Engineer: The target is a DUF3617 domain-containing protein from Pseudomonadota, possibly just one domain of it: MLAMARPVWLLGLGATLIAAAPAQAPSLLSAIEPGNWQLHELGGEARALCITDPASLLQIQHGMANCARRLIDDGPRAATVHYTCPGAGHGRTVLKLETPRSLALETQGIDHGEPFDLRYQLTRTGACQSARN

The starting minibinder is: MREVYKYRANDPDLPADVRAEIASREIFPADPDDYWIAYLMENRRGRPKWLLFLTDVNGEPIPDTIVIYE

This is the structural model for those sequences.
Amino acid sequence: MLAMARPVWLLGLGATLIAAAPAQAPSLLSAIEPGNWQLHELGGEARALCITDPASLLQIQHGMANCARRLIDDGPRAATVHYTCPGAGHGRTVLKLETPRSLALETQGIDHGEPFDLRYQLTRTGACQSARN
Amino acid sequence: MREVYKYRANDPDLPADVRAEIASREIFPADPDDYWIAYLMENRRGRPKWLLFLTDVNGEPIPDTIVIYE
């Protein structure tokens, strides 16, 4: 008998772990202050956004879709991320951190077959407004 | 109701200036079967704007190849 009574199932789990990507978050995200932000589209309208997790900025067009991310450039004040969302498209996001309360975001890609090109200037305006309890 | 206009780089209907823009970018496929895709969009003034990127034979986008041309 082989000297290993190991469950073959652990080998399957190990293969799954090998498929896991390395760290996918730009380091500058920790410098972005959560809260209520104004998004000003260059040449267009402004709107408010409550940012609780700055990583949500990496795939703003695809929202909560389950996307794989690849860090292309991770500088102290600028980062580029490529992301792919199976069945929903892909995108590229560039973040440029100006201050903890001010950043530029551009993102381009395909969302369910529709091309997008979004360019925002974001400035923090305060805490997110709580819903009434 | 009109669909988004999507072209492979060798499509005869792709405008010549877009084809030249692709050629000027010097983003070379690692695989000879990789190919450029061009999507027609419009900027704010109603002028054409193009989203261009390289994709593999399976249609998977190749990272860091997106170009905006307008």

Analyst: All structures and binding changes here are computed, and none is confirmed by measurement.

Engineer: Will p.Pro61Thr let the binder engage the target more strongly?

Analyst: No, far less strongly, by prediction. The binder's loop residue Pro61 rests against the target's His82 and His90, whereas the threonine mutant has no reliable docked arrangement. Proline's ring may both fit these histidines and hold the loop in shape.

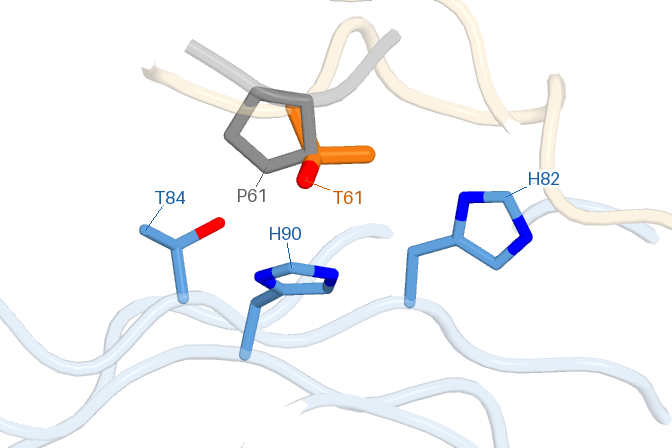
The p.Pro61Thr site near target His82, Thr84 and His90, with the old side chain gray, the new one orange and target residues blue. The close-ups each come from a single predicted structure, whose polar contacts are dashed; only those that persist from model to model count as bonds in the text.

Engineer: Does p.Ile66Val make the binder stickier?

Analyst: No, it is predicted to be much less sticky. In a binder loop, Ile66 touches the target's Arg92 and Gln108. Valine, one carbon smaller, reaches only Arg92, and binder Met41 also loses target Phe116. The site seems to need the longer reach.

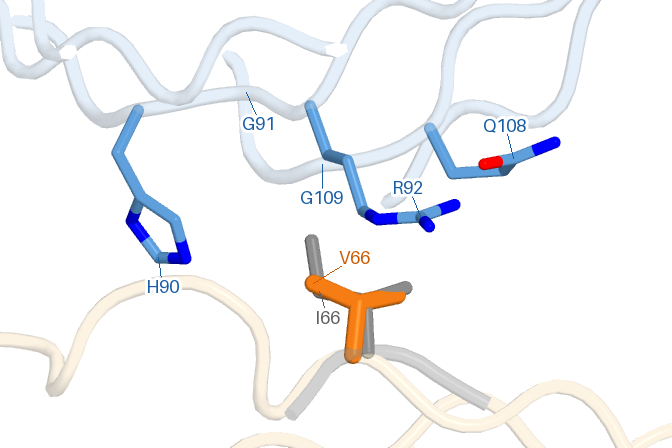
The p.Ile66Val site with target Arg92, Gln108 and their neighbors.

Engineer: Does p.Ile37Glu impair binding?

Analyst: No, it improves predicted binding. Neither residue at this position in the binder's second strand makes lasting contact with the target, so the contacts don't explain the gain. This becomes the best design so far, and p.Ile37Glu is carried forward.

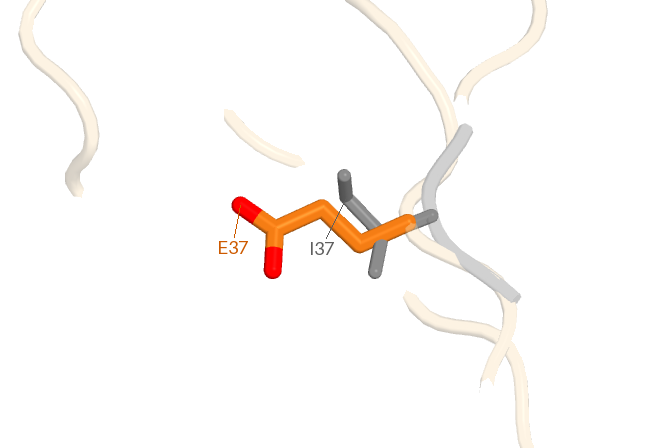
The p.Ile37Glu site, with no target residue close enough to show.

Engineer: With p.Arg2Lys and p.Pro61Ser, does the binder still hold onto the target as well?

Analyst: No, it is expected to hold on less well than the best design so far. The binder's loop residue Arg2 forms a salt bridge with target Glu114 and lies against Pro115; lysine keeps the charge but only grazes Gly113 and Glu114. Ser61 retains the contact with target His90 and adds a hydrogen bond to His82, while binder Asp64 loses its salt bridge to target Arg92. Either mutation could be responsible.

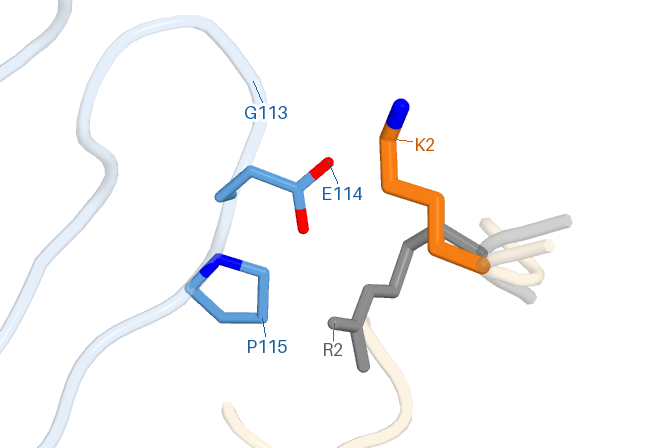
The p.Arg2Lys site with target Gly113, Glu114 and Pro115.

Engineer: Will p.Arg2Ile with p.Phe53His give stronger engagement?

Analyst: No, the prediction is weaker engagement. Binder Ile2 touches target Glu114 and Pro115 but cannot form a salt bridge. In the binder's third strand, Phe53 lies against target His90 and Ile110; histidine hydrogen-bonds to His90 but gives up Ile110. Binder Leu51 gains target Pro115, yet the lost charge pair, the lost hydrophobic contact or both may matter more.

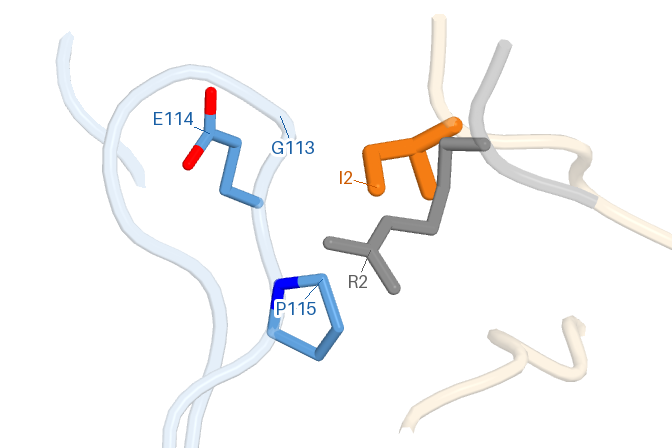
The p.Arg2Ile site with target Gly113, Glu114 and Pro115.

Engineer: Does p.Tyr39Phe make it stickier?

Analyst: No, it is modelled as about equally sticky. Either ring at this position in the binder's second strand sits against target Ile110 and Pro115, suggesting that the hydroxyl adds little to a nonpolar contact. Tyr39 stays.

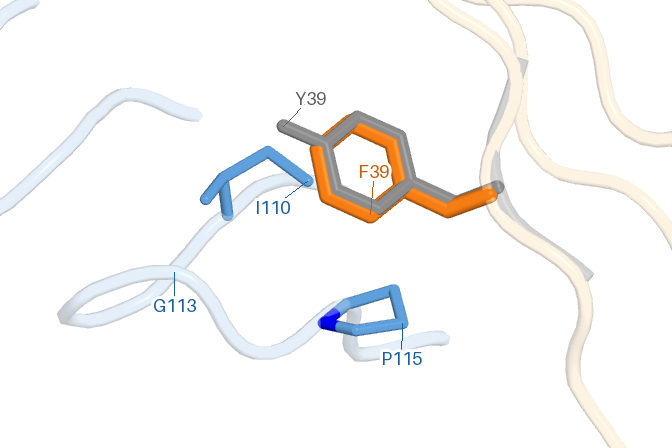
The p.Tyr39Phe site with target Ile110, Gly113 and Pro115.

Engineer: Do p.Pro61Asn and p.Ile68Gln together impair binding?

Analyst: Yes, predicted binding is severely impaired. Binder Asn61 still touches target His90 and adds a hydrogen bond to it. In the binder's fourth strand, Ile68 spans target Gln108 and Asp117, but glutamine keeps only Gln108. Contact with target Gly109 also passes from binder Leu51 to Phe53. The two effects can't be separated, though again a mutant with a new hydrogen bond in place of proline fares worse.

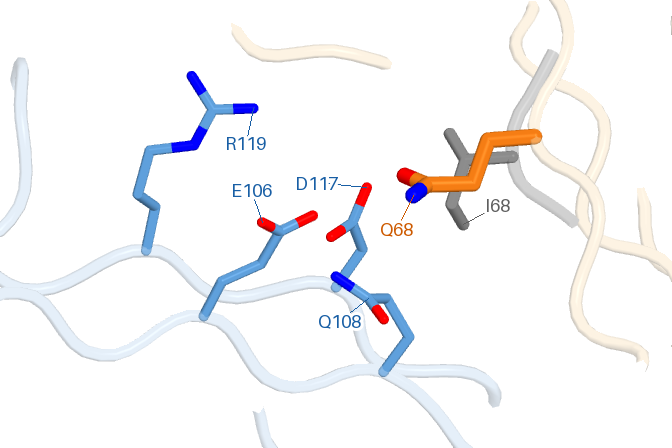
The p.Ile68Gln site with target Glu106, Gln108, Asp117 and Arg119.

Engineer: Does the mutant with p.Arg2Leu and p.Glu21Ala hold on as well?

Analyst: No, its computed hold is weaker. Binder Leu2 keeps target Pro115 but loses the Glu114 salt bridge, and binder Met41 slips off target Phe116. Position 21, in the binder's first helix, has no stable target contact either way. All three Arg2 replacements lose that bridge, a plausible common cause, although each comes with a second mutation.

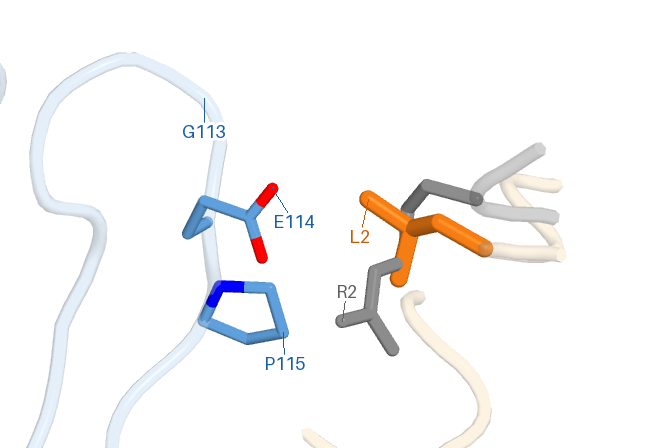
The p.Arg2Leu site with target Gly113, Glu114 and Pro115.

Engineer: Will p.Arg45Gln let it engage more strongly?

Analyst: No, about as strongly, according to the prediction. This binder loop position makes no persistent target contact with or without its positive charge. The mutation is not kept.

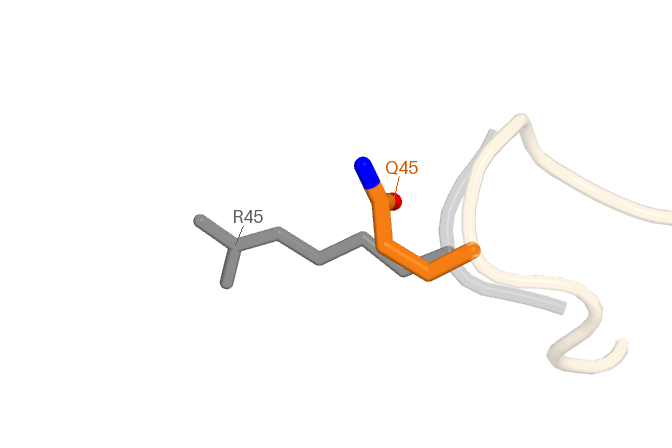
The p.Arg45Gln site, with no target residue near enough to draw.

Engineer: Do p.Leu51Glu and p.Glu70Gln make it stickier?

Analyst: No, it is expected to be far less sticky. Leu51, in the binder's third strand, lies on target Gly109, while the binder's terminal Glu70 just brushes target Arg119. The mutant has no dependable bound structure. Glycine offers no side chain to pair with a charge, so burying glutamate there is probably costly, but p.Glu70Gln may contribute too.

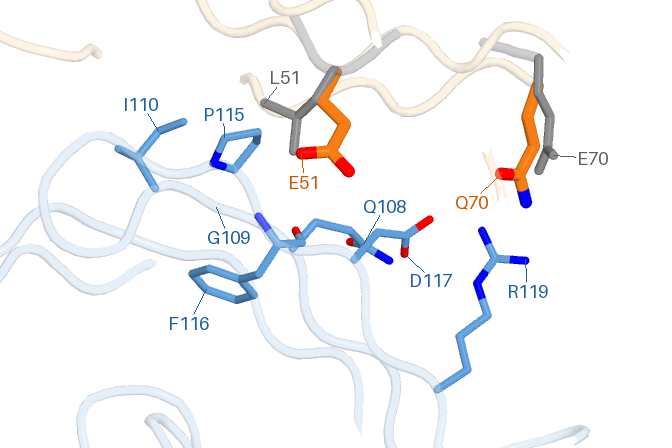
The p.Leu51Glu and p.Glu70Gln mutant laid onto the earlier design's pose, with target residues including Gly109, Pro115, Asp117 and Arg119.

Engineer: Does p.Asp34Trp impair binding?

Analyst: No, predicted binding is left intact, at about the same level. Neither aspartate nor the large tryptophan ring settles against the target from this binder loop. Asp34 stays.

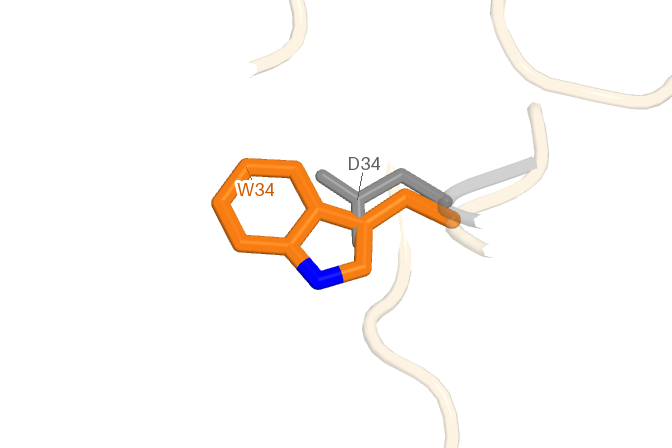
The p.Asp34Trp site, with no target residue in drawing range.

Engineer: Does the p.Leu51Phe mutant still hold on as well?

Analyst: No, its modelled hold is far weaker. Where binder Leu51 touches only target Gly109, phenylalanine also reaches Gln108, Ile110 and Pro115, but binder Met41 loses target Phe116. The ring may be too bulky to let its neighbors seat properly, so touching more residues need not mean a better fit.

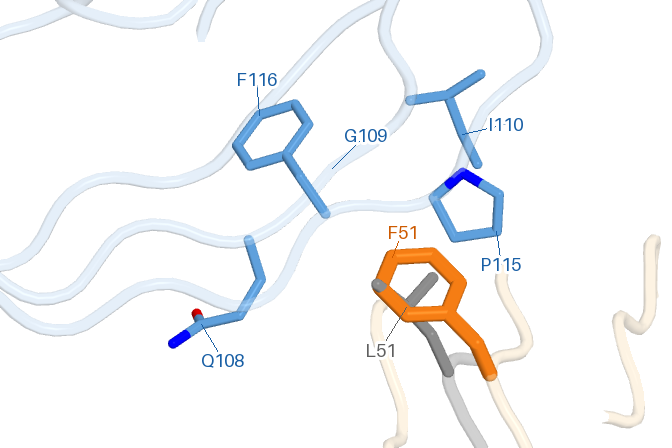
The p.Leu51Phe site with target Gln108, Gly109, Ile110, Pro115 and Phe116.

Engineer: Will p.Pro63Asp with p.Asp64Met strengthen engagement?

Analyst: No, predicted engagement falls sharply. In the binder's loop, Pro63 rests on target Arg70 and His82; aspartate forms a salt bridge with Arg70 but leaves His82. Binder Asp64 touches target Ile72 and pairs with Arg92, whereas methionine merely skims Arg92. Farther off, binder Met41 loses target Phe116, and Leu51 shifts from target Gly109 to Asp117. Changing this loop seems to disturb the wider interface, though neither mutation can be singled out.

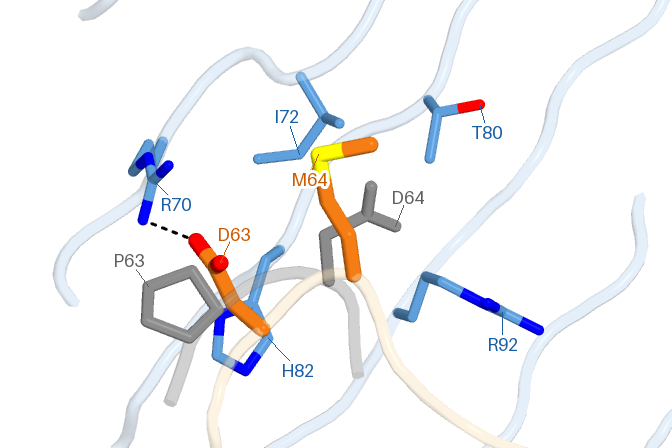
The p.Pro63Asp and p.Asp64Met sites with target Arg70, Ile72, His82 and Arg92.

Engineer: Do p.Val18His and p.Ile66Leu make it stickier?

Analyst: Yes, it is predicted to be stickier. Position 18, in the binder's first helix, has no lasting target contact before or after. Binder Leu66 gives up isoleucine's contact with target Gly91, keeps Arg92 and Gln108, and adds a backbone hydrogen bond to Arg92. Binder Pro61 gains target His82, and binder Arg25 no longer sits near the like-charged Arg92. Those changes may outweigh binder Pro63 leaving target Arg70 and Asp64 losing its Arg92 salt bridge. Neither mutation is tested alone, and both are carried forward in the new best design so far.

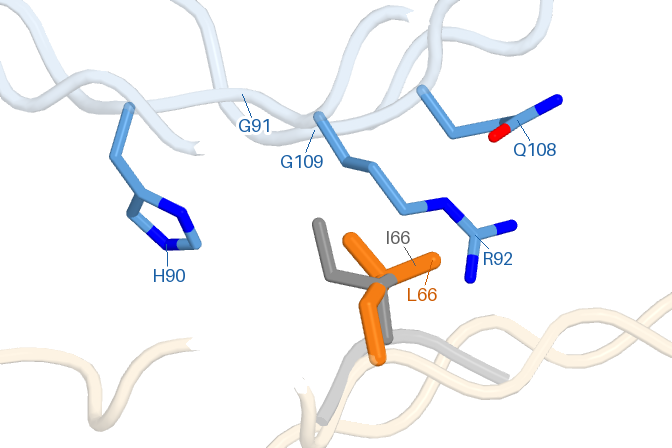
The p.Ile66Leu site with target Gly91, Arg92, Gln108 and their neighbors.

Engineer: Do p.Leu51His and p.Leu66Val impair binding?

Analyst: Yes, computed binding is greatly impaired against the new best design so far. Binder His51 spreads from target Gly109 onto Gln108 and Pro115, putting a polar ring where leucine sat. Binder Val66 loses the backbone hydrogen bond and hardly reaches target Arg92 or Gln108. Binder Asp64 regains its Arg92 bridge and Pro63 picks up target Ile72, without rescuing the mutant. Both mutations are suspect, given the earlier results at these positions.

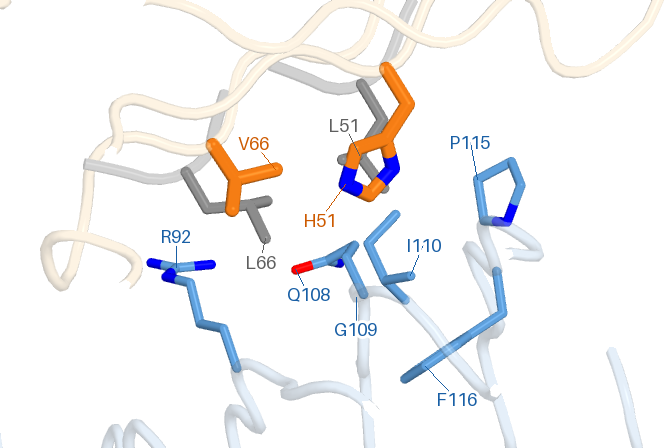
The p.Leu51His and p.Leu66Val sites with target Arg92, Gln108, Gly109 and Pro115.

Engineer: Does the p.Leu51Thr mutant hold on as well?

Analyst: No, it is predicted to hold on far less well. Threonine touches target Pro115 instead of Gly109. Binder Pro63 regains target Arg70, but binder Met41, Arg44 and Pro61 lose their packing against target Phe116, Gly43 and His82, respectively. With smaller, larger and charged replacements all faring badly, the site appears to need leucine's particular size and nonpolar shape.

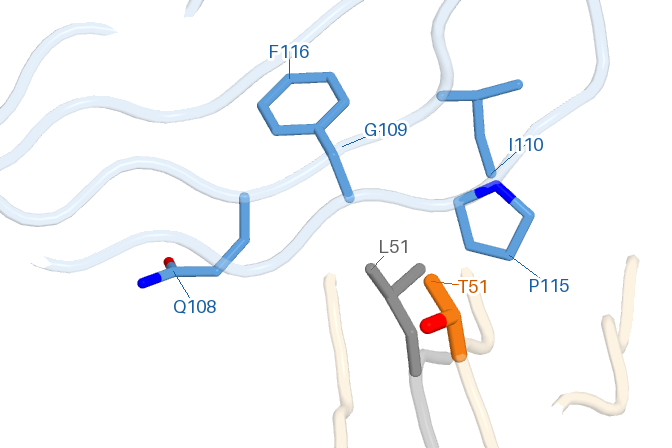
The p.Leu51Thr site with target Gly109, Pro115, Phe116 and their neighbors.

Engineer: Will p.Ile68Phe let it engage more strongly?

Analyst: No, the expected engagement is much weaker. Like glutamine earlier, phenylalanine at binder position 68 keeps target Gln108 but loses Asp117. Binder Leu66 loses both its packing and its hydrogen bond with target Arg92, and binder Arg44 loses its hydrogen bond to the target's Gly43 backbone, although binder Pro63 regains target Arg70. Isoleucine's compact, branched shape probably seats this strand better.

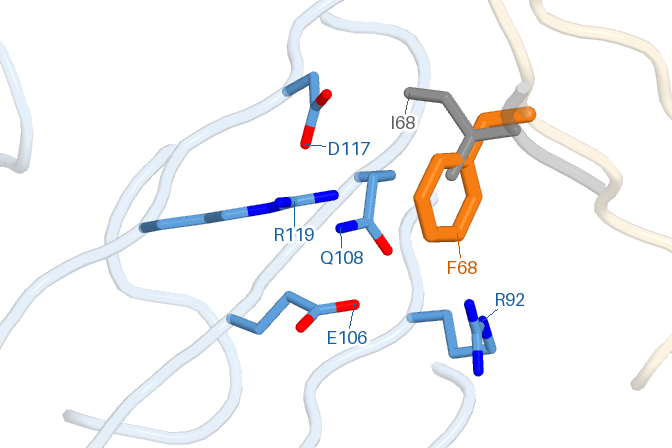
The p.Ile68Phe site with target Arg92, Gln108, Asp117 and their neighbors.

Engineer: Which design comes out best overall?

Analyst: The one carrying p.Val18His, p.Ile37Glu and p.Ile66Leu. It is predicted to bind better than the starting design, with a confidently modelled interface: MREVYKYRANDPDLPADHRAEIASREIFPADPDDYWEAYLMENRRGRPKWLLFLTDVNGEPIPDTLVIYE

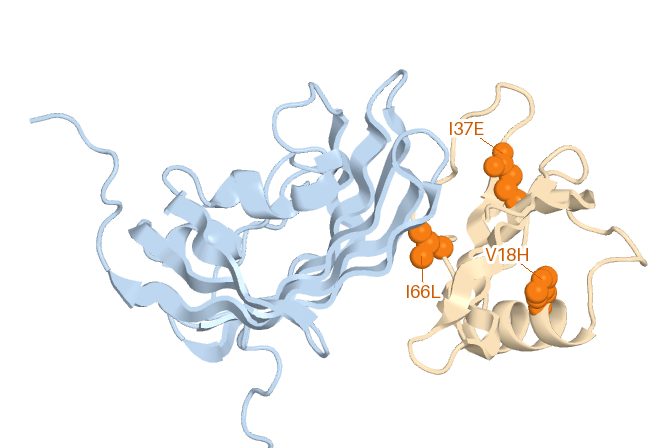
The final complex, with the target pale blue, the binder pale orange and the side chains from p.Val18His, p.Ile37Glu and p.Ile66Leu as orange spheres.

Engineer: What does this target want from a binder?

Analyst: The predictions favor closely fitted, mostly nonpolar side chains against its strands. That means binder Leu51 on target Gly109, Ile68 across Gln108 and Asp117, and Pro61 against His82, Thr84 and His90. At binder position 66 they favor leucine or isoleucine against target Arg92 and Gln108, with leucine in the best design. Binder position 39 accepts tyrosine or phenylalanine over target Ile110 and Pro115.

On evidence from paired mutations only, they also favor keeping binder Arg2 for target Glu114, Phe53 for His90 and Ile110, Pro63 for His82 and Asp64 for Ile72. Binder Met41 on target Pro115 and Phe116, Arg44 bonded to the backbone of Leu42 and Gly43, and Lys49 paired with Asp117 complete the modelled interface, but are never varied.

The predictions argue against valine at binder position 66, aromatic rings at 51 or 68, and polar replacements for Leu51 or Pro61. An added hydrogen bond or salt bridge is no assurance of better predicted binding when the existing fit is disturbed.